# Substitutions in a nanobody against a nucleotidyl transferase domain protein

The target was a polymerase nucleotidyl transferase domain-containing protein from the Bacteroidota/Chlorobiota group.

Target sequence: MRTLDDIRAQLQAELPMLRERYDVDRIGICGSYVRGEQTEDSDLDLLVTFTETPGLIEFIGLERYLEDALGVSVDLGTPDGLKEGPAAENIHREVEYL

Starting nanobody, numbered sequentially along the chain: QLQLVESGGGLVQPGGSLRLSCEASGFTVGERAMGWYRQAPGKQRELVAFITRLGFPAYADSVKGRFTISRDNAKNTVYLQMNSLRPEDTAIYYCAKFKSGISYVDSEDNIYWGKGTPVTVSS

Co-folded model of the target and the binder:
């Protein structure tokens, strides 16, 4: 089971390549990993912004790349795509951007 | 019992608009990634759009800028707003639920399908 510190360190190392190849602008960790509540079955929740919005193939490729690199299931979202309400407010408060 | 029921299809002129609805039962639409596929006569079913559990929408190049996927958790419904319709958009449109996330969109075992709603774009 990976920790927030392990995930953050690896994502930090990947960030130059993610920016160059996948047009990533910002990436933030949220959900159970940032709260220290993750289990072996937990998805890693990431909020991502892009310099150019990806199409289907590029988005799927990014998610697959991150899952392979990190060894965990990954769920990607965008800050603007979160539904309004208490859950979204908690995510915005807890998110840790790199 | 898991069900996806599509509606809103029909006959429309080129340049027109339709809004497809997909009402889910047996699960909550916000629990998984959801999507829309289409199958034109004589062609393979193709992914048109999806929205991730965390709300990221993505679109096939052929519909980008014209189609918008959305969801309404209170109604347990996913929508596909289709604008500026073209004859090549003619197809049966299927709502889809992804079992494991969008990384397995090319695995039919990962996808639960609705019955589909036909869309015809013709003058």
């Amino acid at each position: 089971m990976r920790t927030l510190d392990d995930i953050r360190a690896q994502l930090q190392a990947e960030l130059p390549m993610l920016r160059e190849r996948y047009d990533v602008d910002r990436i933030g960790i949220c959900g159970s990993y940032v709260r220290g509540e993750q289990t072996e079955d937990s998805d890693l929740d990431l909020l991502v912004t892009f310099t150019e919005t990806p199409g289907l193939i590029e988005f799927i490729g990014l998610e697959r790349y991150l899952e392979d690199a990190l060894g965990v299931s990954v769920d990607l979202g965008t800050p603007d795509g979160l539904k309004e309400g208490p859950a979204a407010e908690n995510i915005h408060r807890e998110v840790e951007y790199l | 019992q898991l069900q996806l029921v599509e509606s809103g299809g029909g006959l429309v002129q080129p340049g027109g608009s339709l809004r497809l609805s997909c009402e889910a039962s047996g699960f909550t639409v916000g629990e998984r990634a959801m999507g829309w596929y289409r199958q034109a006569p004589g062609k393979q079913r193709e992914l048109v759009a999806f929205i991730t559990r965390l709300g990221f929408p993505a679109y096939a190049d052929s519909v980008k800028g014209r189609f918008t996927i959305s969801r309404d958790n209170a109604k347990n419904t996913v929508y596909l707003q289709m604008n500026s319709l073209r004859p090549e958009d003619t197809a049966i449109y299927y709502c889809a639920k992804f079992k494991s996330g969008i990384s397995y969109v090319d695995s039919e075992d990962n996808i639960y399908w609705g019955k589909g709603t036909p869309v015809t774009v013709s003058s």

However plausible, the structures and binding effects described here were computed, not measured.

1. F56L changed the binder's CDR2 residue Phe56, which lay against target Phe50, Pro54, Phe59, Gly77 and Thr78. The substitution was predicted to be unfavorable for binding, so the starting design remained the running best. Leucine reached target Leu76 but lost Phe50 and Pro54, and its branched shape may have fitted this surface poorly.

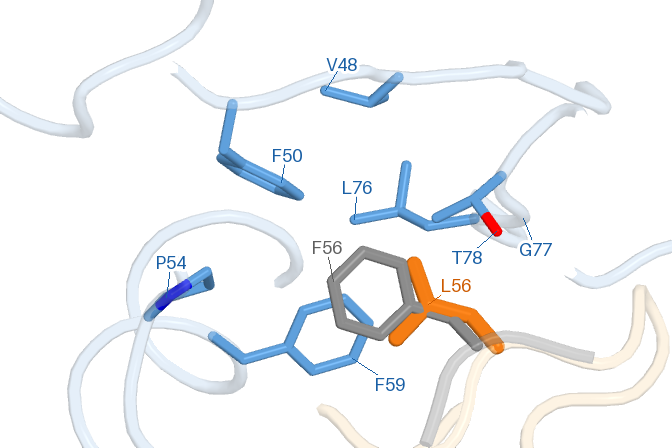
F56L, with the old side chain in gray, the new one in orange, and target residues including Phe50, Pro54 and Phe59 in blue. Dashes in these pictures mark polar contacts in a single prediction; the text follows the consensus of the predictions, so the two can differ.

2. V29F replaced Val29 in CDR1, which had no steady contact with the target. With the binder carrying V29F, its predicted affinity fell. Phenylalanine found no lasting partner either, although a salt bridge appeared between binder Asp72 and target Lys83. These contacts did not explain the decline.

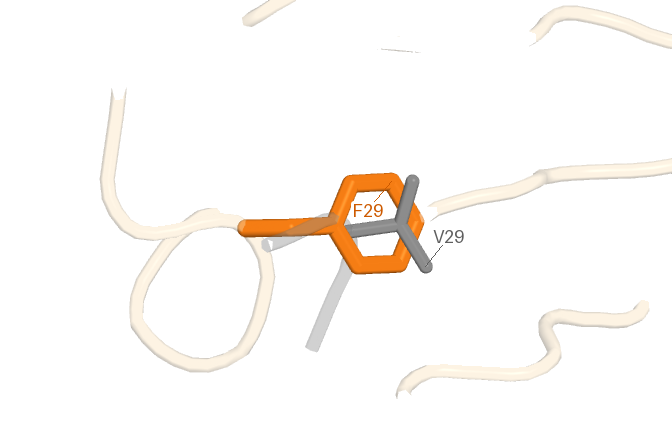
V29F, with no target residue close enough to be drawn.

3. F56A+A58V altered two CDR2 residues: Phe56, on the patch around target Phe59, and Ala58, which touched target Leu56. What the pair did to modelled binding was strengthen it, and this design became the running best. Ala56 kept only target Phe59 and Gly77, Val58 met target Leu56 and Phe59, and binder Ala60 now touched target Leu56. Redistributing bulk may have seated the loop better, but this design could not separate the two substitutions.

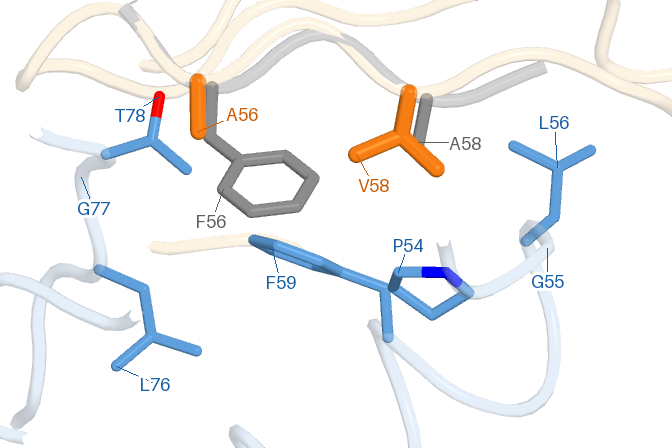
F56A+A58V beside target Pro54, Leu56, Phe59 and Gly77.

4. R53L replaced CDR2 Arg53, which formed salt bridges with target Asp45 and Asp75. It was computed to be highly unfavorable for binding compared with the running best. The binder could not be placed reliably, plausibly because leucine offered no positive charge to pair with the two carboxylates.

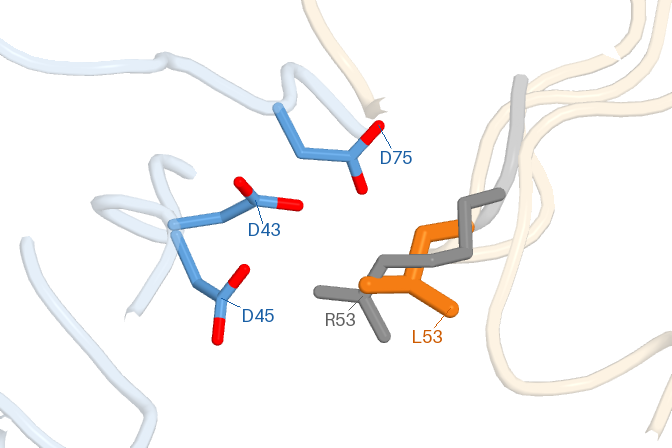
R53L beside target Asp43, Asp45 and Asp75.

5. G101A added a methyl group to CDR3 Gly101, which only grazed target Glu63. When the binder carried it, the expected affinity fell sharply. No dependable binding arrangement emerged. Glycine permits backbone angles and close approaches that alanine does not, and the loop may have needed either.

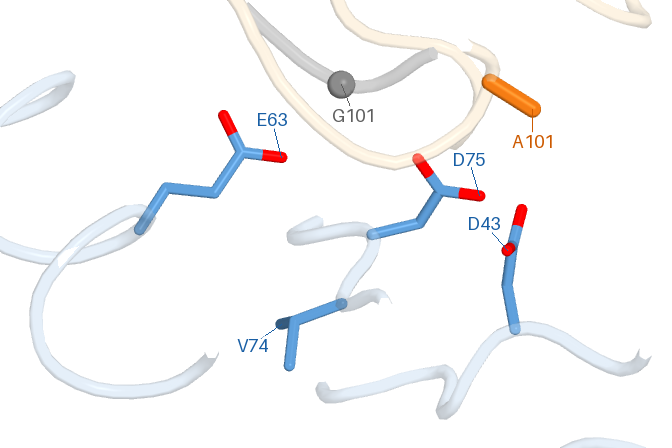
G101A laid onto the earlier design's pose, near target Asp43, Glu63, Val74 and Asp75.

6. Y59F removed the hydroxyl from CDR2 Tyr59, which brushed target Gly55 and Leu56. Its predicted effect was to strengthen binding, and it joined F56A+A58V in the running best. Phenylalanine made the same faint contacts, which left the gain unexplained.

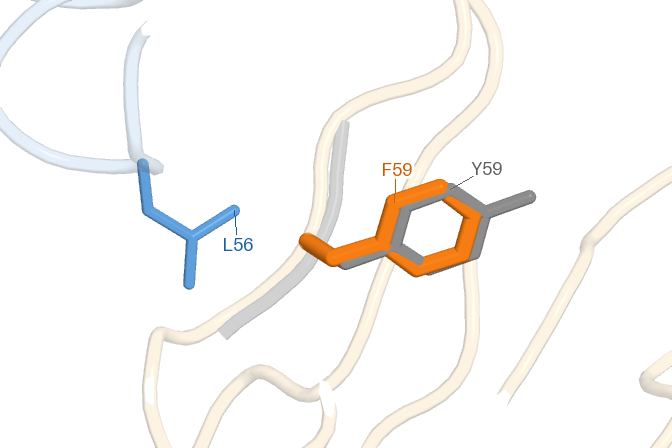
Y59F beside target Leu56.

7. A56L+F59Y enlarged binder Ala56, which touched target Phe59 and Gly77, and restored tyrosine at binder position 59, on the fringe of target Gly55 and Leu56. The pair was predicted to be very unfavorable for binding. Leucine added target Leu76 and Thr78, but binder Phe50 lost target Ile60, binder Val58 lost target Gly55, and binder Ser103 lost its hydrogen bond to target Glu63. Leucine may have shifted the binder, though undoing Y59F probably contributed too.

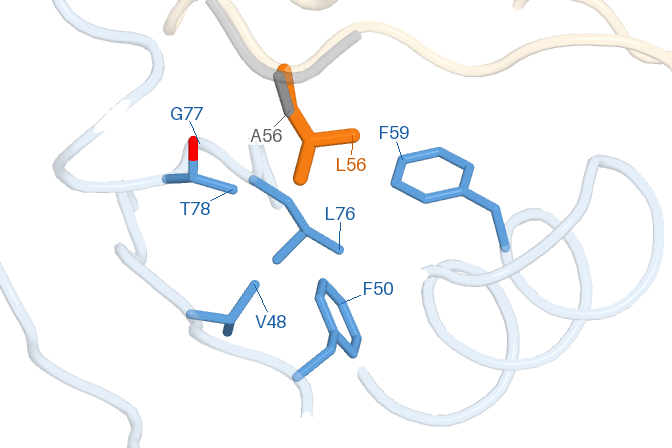
A56L among target Phe59, Leu76, Gly77 and Thr78.

8. L54F changed CDR2 Leu54, which rested on the target's strand residues Asp45, Asp75, Leu76 and Gly77. With phenylalanine there, the binder's computed affinity dropped steeply. The complex had no trustworthy geometry, suggesting that a rigid ring could not fit the space leucine had occupied, even though both are hydrophobic.

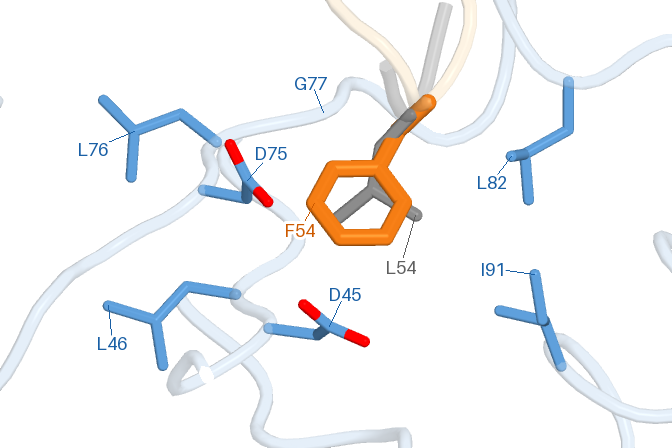
L54F laid onto the earlier design's pose, near target Asp45, Asp75, Leu76 and Gly77.

9. R53L again removed the binder's salt bridges to target Asp45 and Asp75, this time with Y59F present. What it did to predicted binding was weaken it greatly. Leu53 still lay against target Asp75, and the backbones of binder Leu53 and Leu54 formed hydrogen bonds to that residue. These apparently could not replace the charge pairing. Binder Val58 also left target Gly55, and binder Ser103 lost its hydrogen bond to target Glu63.

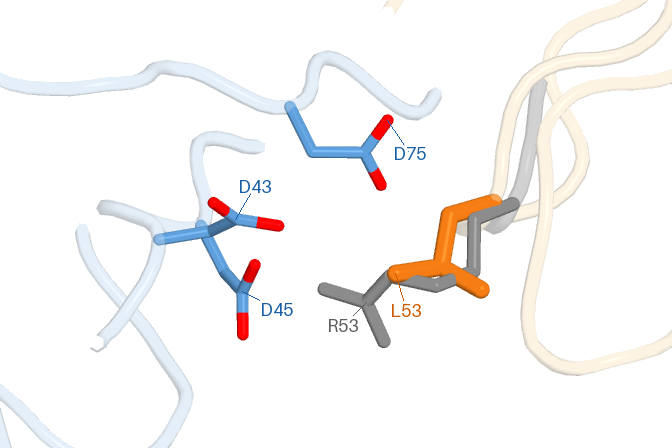
R53L with target Asp43, Asp45 and Asp75.

10. F50N replaced CDR2 Phe50, whose ring sat against Leu56, Phe59 and Ile60 on a target helix. The substitution was modelled as strongly unfavorable for binding. The binder's placement became uncertain, probably because a small polar amide could not cover this hydrophobic patch as the ring had.

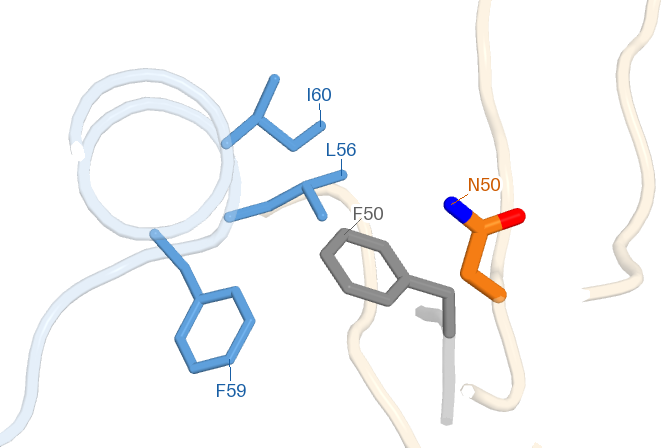
F50N facing target Leu56, Phe59 and Ile60.

11. D106L changed CDR3 Asp106, the salt-bridge partner of target Arg64. Once the binder carried it, predicted affinity declined. Leucine made no steady target contact, and both the binder's Val58 contact with target Gly55 and its Ser103 hydrogen bond to target Glu63 disappeared. Losing the negative charge opposite the arginine was the likeliest cause.

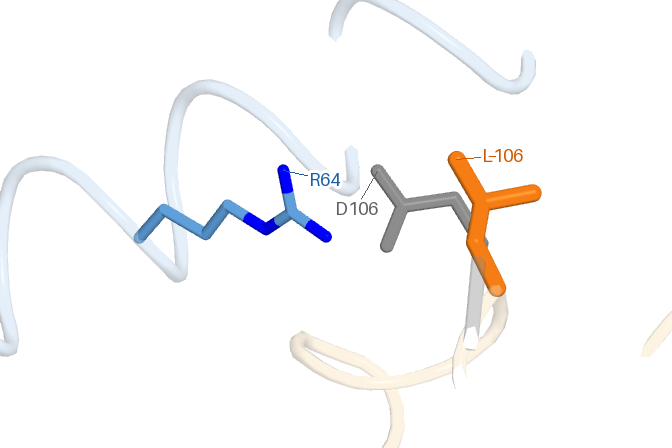
D106L near target Arg64.

12. R53K exchanged binder Arg53, paired with target Asp45 and Asp75, for another positive residue. Its computed effect was to weaken binding. Lysine still touched target Asp75 but formed its salt bridge with Asp43 instead, while binder Val58 lost target Gly55. The penalty was milder than with leucine, suggesting that charge helped, while arginine's broad guanidinium group better spanned the original aspartates.

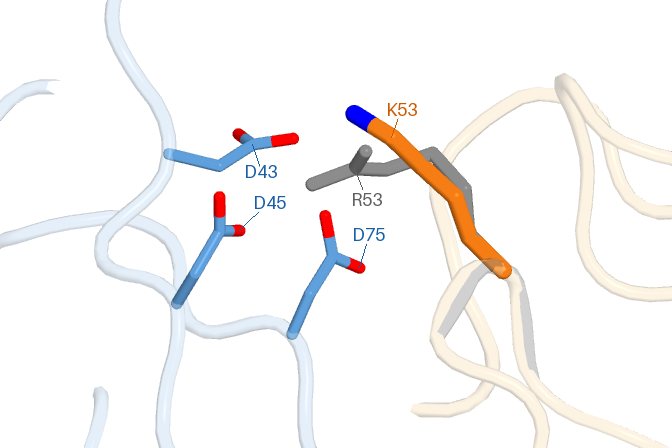
R53K beside target Asp43, Asp45 and Asp75.

13. T52Y+D106S replaced CDR2 Thr52, which touched target Phe59 and hydrogen-bonded to the backbone of target Leu76, and CDR3 Asp106, which paired with target Arg64. Together they were predicted to be highly unfavorable for binding. No reliable complex resulted. Crowding by tyrosine, loss of the hydrogen bond or loss of the salt bridge could each have contributed.

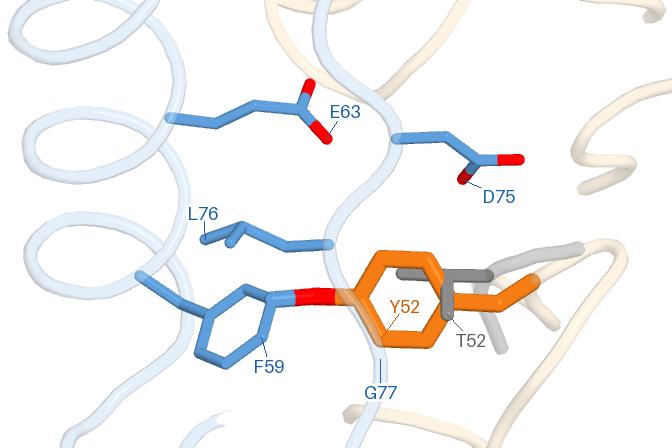
T52Y near target Phe59, Glu63 and Leu76.

14. V58F enlarged CDR2 Val58, which nestled against target Gly55, Leu56 and Phe59. With this substitution in the binder, modelled affinity fell substantially. The ring touched target Pro54 and Phe59 but left Gly55 and Leu56. Binder Ala56 traded target Phe59 for Thr78, and binder Ala60 lost target Leu56, as though the added bulk had pushed the loop aside.

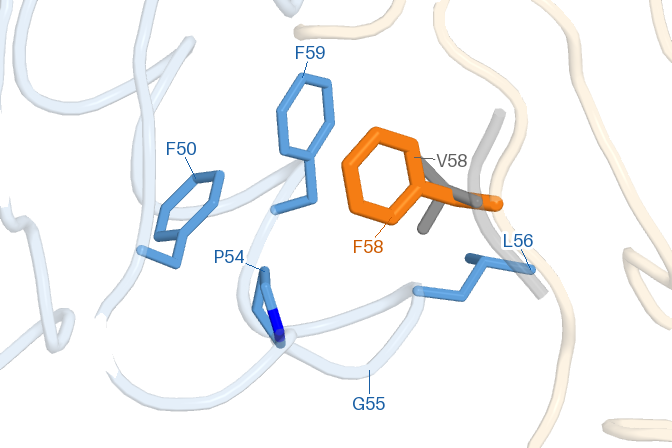
V58F among target Pro54, Gly55, Leu56 and Phe59.

15. S100R replaced CDR3 Ser100, which made no lasting target contact. What it did to expected binding was strengthen it, and it was carried into the running best. Arginine had no steady partner either. Binder Ser103 gained packing against target Arg64 but lost a hydrogen bond to target Glu63, and binder Ile102 stopped packing against target Phe59 and Glu63. The contacts gave no clear explanation, though longer-range attraction to the acidic target was possible.

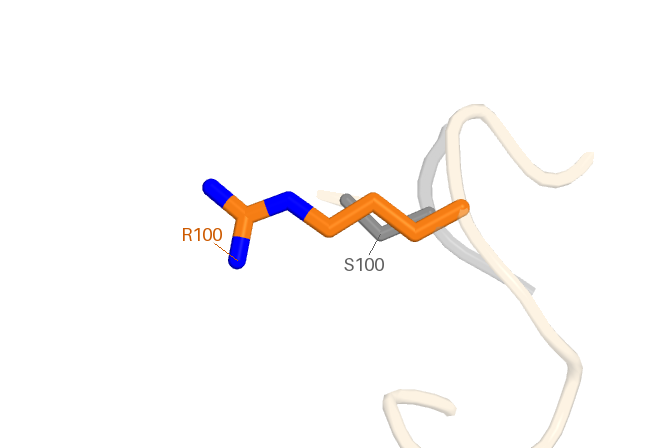
S100R, with no target residue close enough to be drawn.

16. A56V+S103Y changed CDR2 Ala56, which touched target Phe59 and Gly77, and CDR3 Ser103, which hydrogen-bonded to target Glu67 and, through its backbone, to Glu63 and Arg64. The combination was computed to be very unfavorable for binding. The binder's position could not be established. Tyrosine may have disrupted the polar network, or branched valine may have fitted poorly, but neither was tested alone.

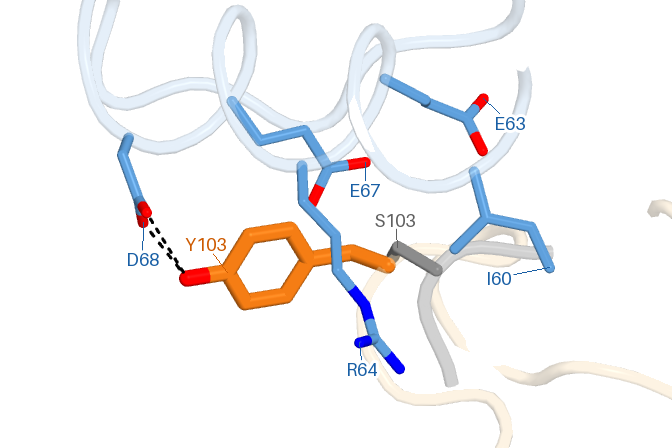
S103Y beside target Glu63, Arg64 and Glu67.

17. V58A returned binder Val58, in contact with target Gly55, Leu56 and Phe59, to alanine. With the binder carrying V58A, predicted affinity held about steady, and the running best kept valine. Alanine still reached target Leu56 and Phe59, and binder Phe59 gained a backbone-to-backbone hydrogen bond with target Leu56. Binder Ile102 regained its packing against target Phe59 and Glu63, while binder Ser103 lost its packing against target Arg64. Valine thus seemed dispensable here, hinting that F56A had mattered more in design 3.

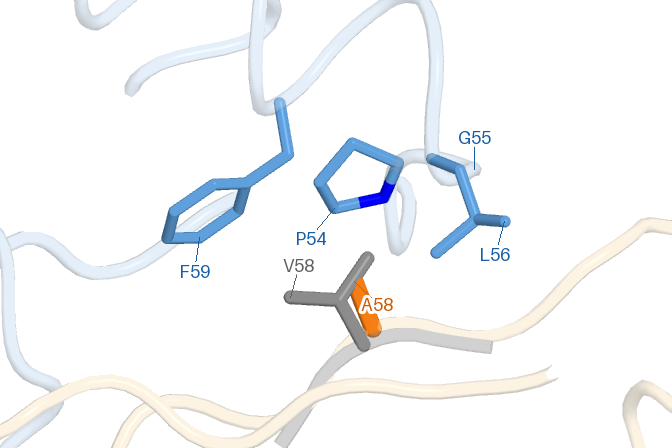
V58A beside target Pro54, Gly55, Leu56 and Phe59.

The best design overall carried F56A+A58V+Y59F+S100R. It was predicted to bind far better than the start, with a confidently modelled interface.

Final sequence: QLQLVESGGGLVQPGGSLRLSCEASGFTVGERAMGWYRQAPGKQRELVAFITRLGAPVFADSVKGRFTISRDNAKNTVYLQMNSLRPEDTAIYYCAKFKRGISYVDSEDNIYWGKGTPVTVSS

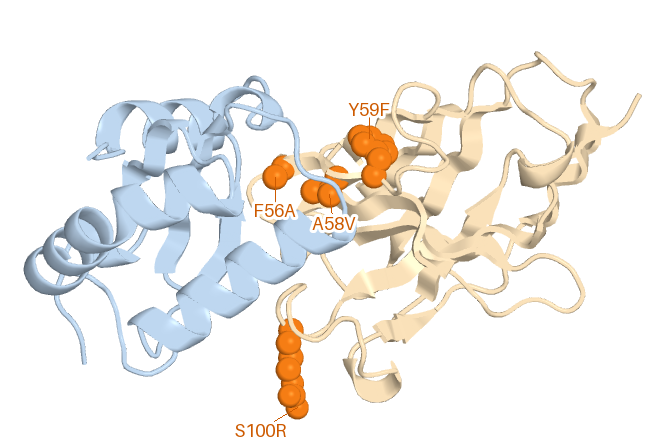
The whole final complex, with the target in pale blue, the binder in pale orange and the side chains that differ from the start as orange spheres.

Against this target, the predictions favored a hydrophobic center flanked by complementary charges. Binder Phe50 covered target Leu56, Phe59 and Ile60, supported by binder Leu47, Val58, Ala60, Ile102 and Val105. Along the target's strands, they favored a small hydrogen-bonding threonine at binder position 52, leucine at 54, and arginine at 53 to span target Asp45 and Asp75. On the helix, binder Ser103 supplied hydrogen bonds around target Glu63, Arg64 and Glu67, while binder Asp106 paired with target Arg64.

Elsewhere in the binder, the predictions preferred alanine at 56, valine or alanine at 58, and glycine at 101. They also favored Phe59 and Arg100, for reasons that direct contacts did not reveal. They argued against removing either flanking charge, putting a small polar residue at 50, leucine at 56, or an aromatic ring at 54 or 58. Tyrosine at 52 or 103 was also suspect, though each was tried only alongside another substitution.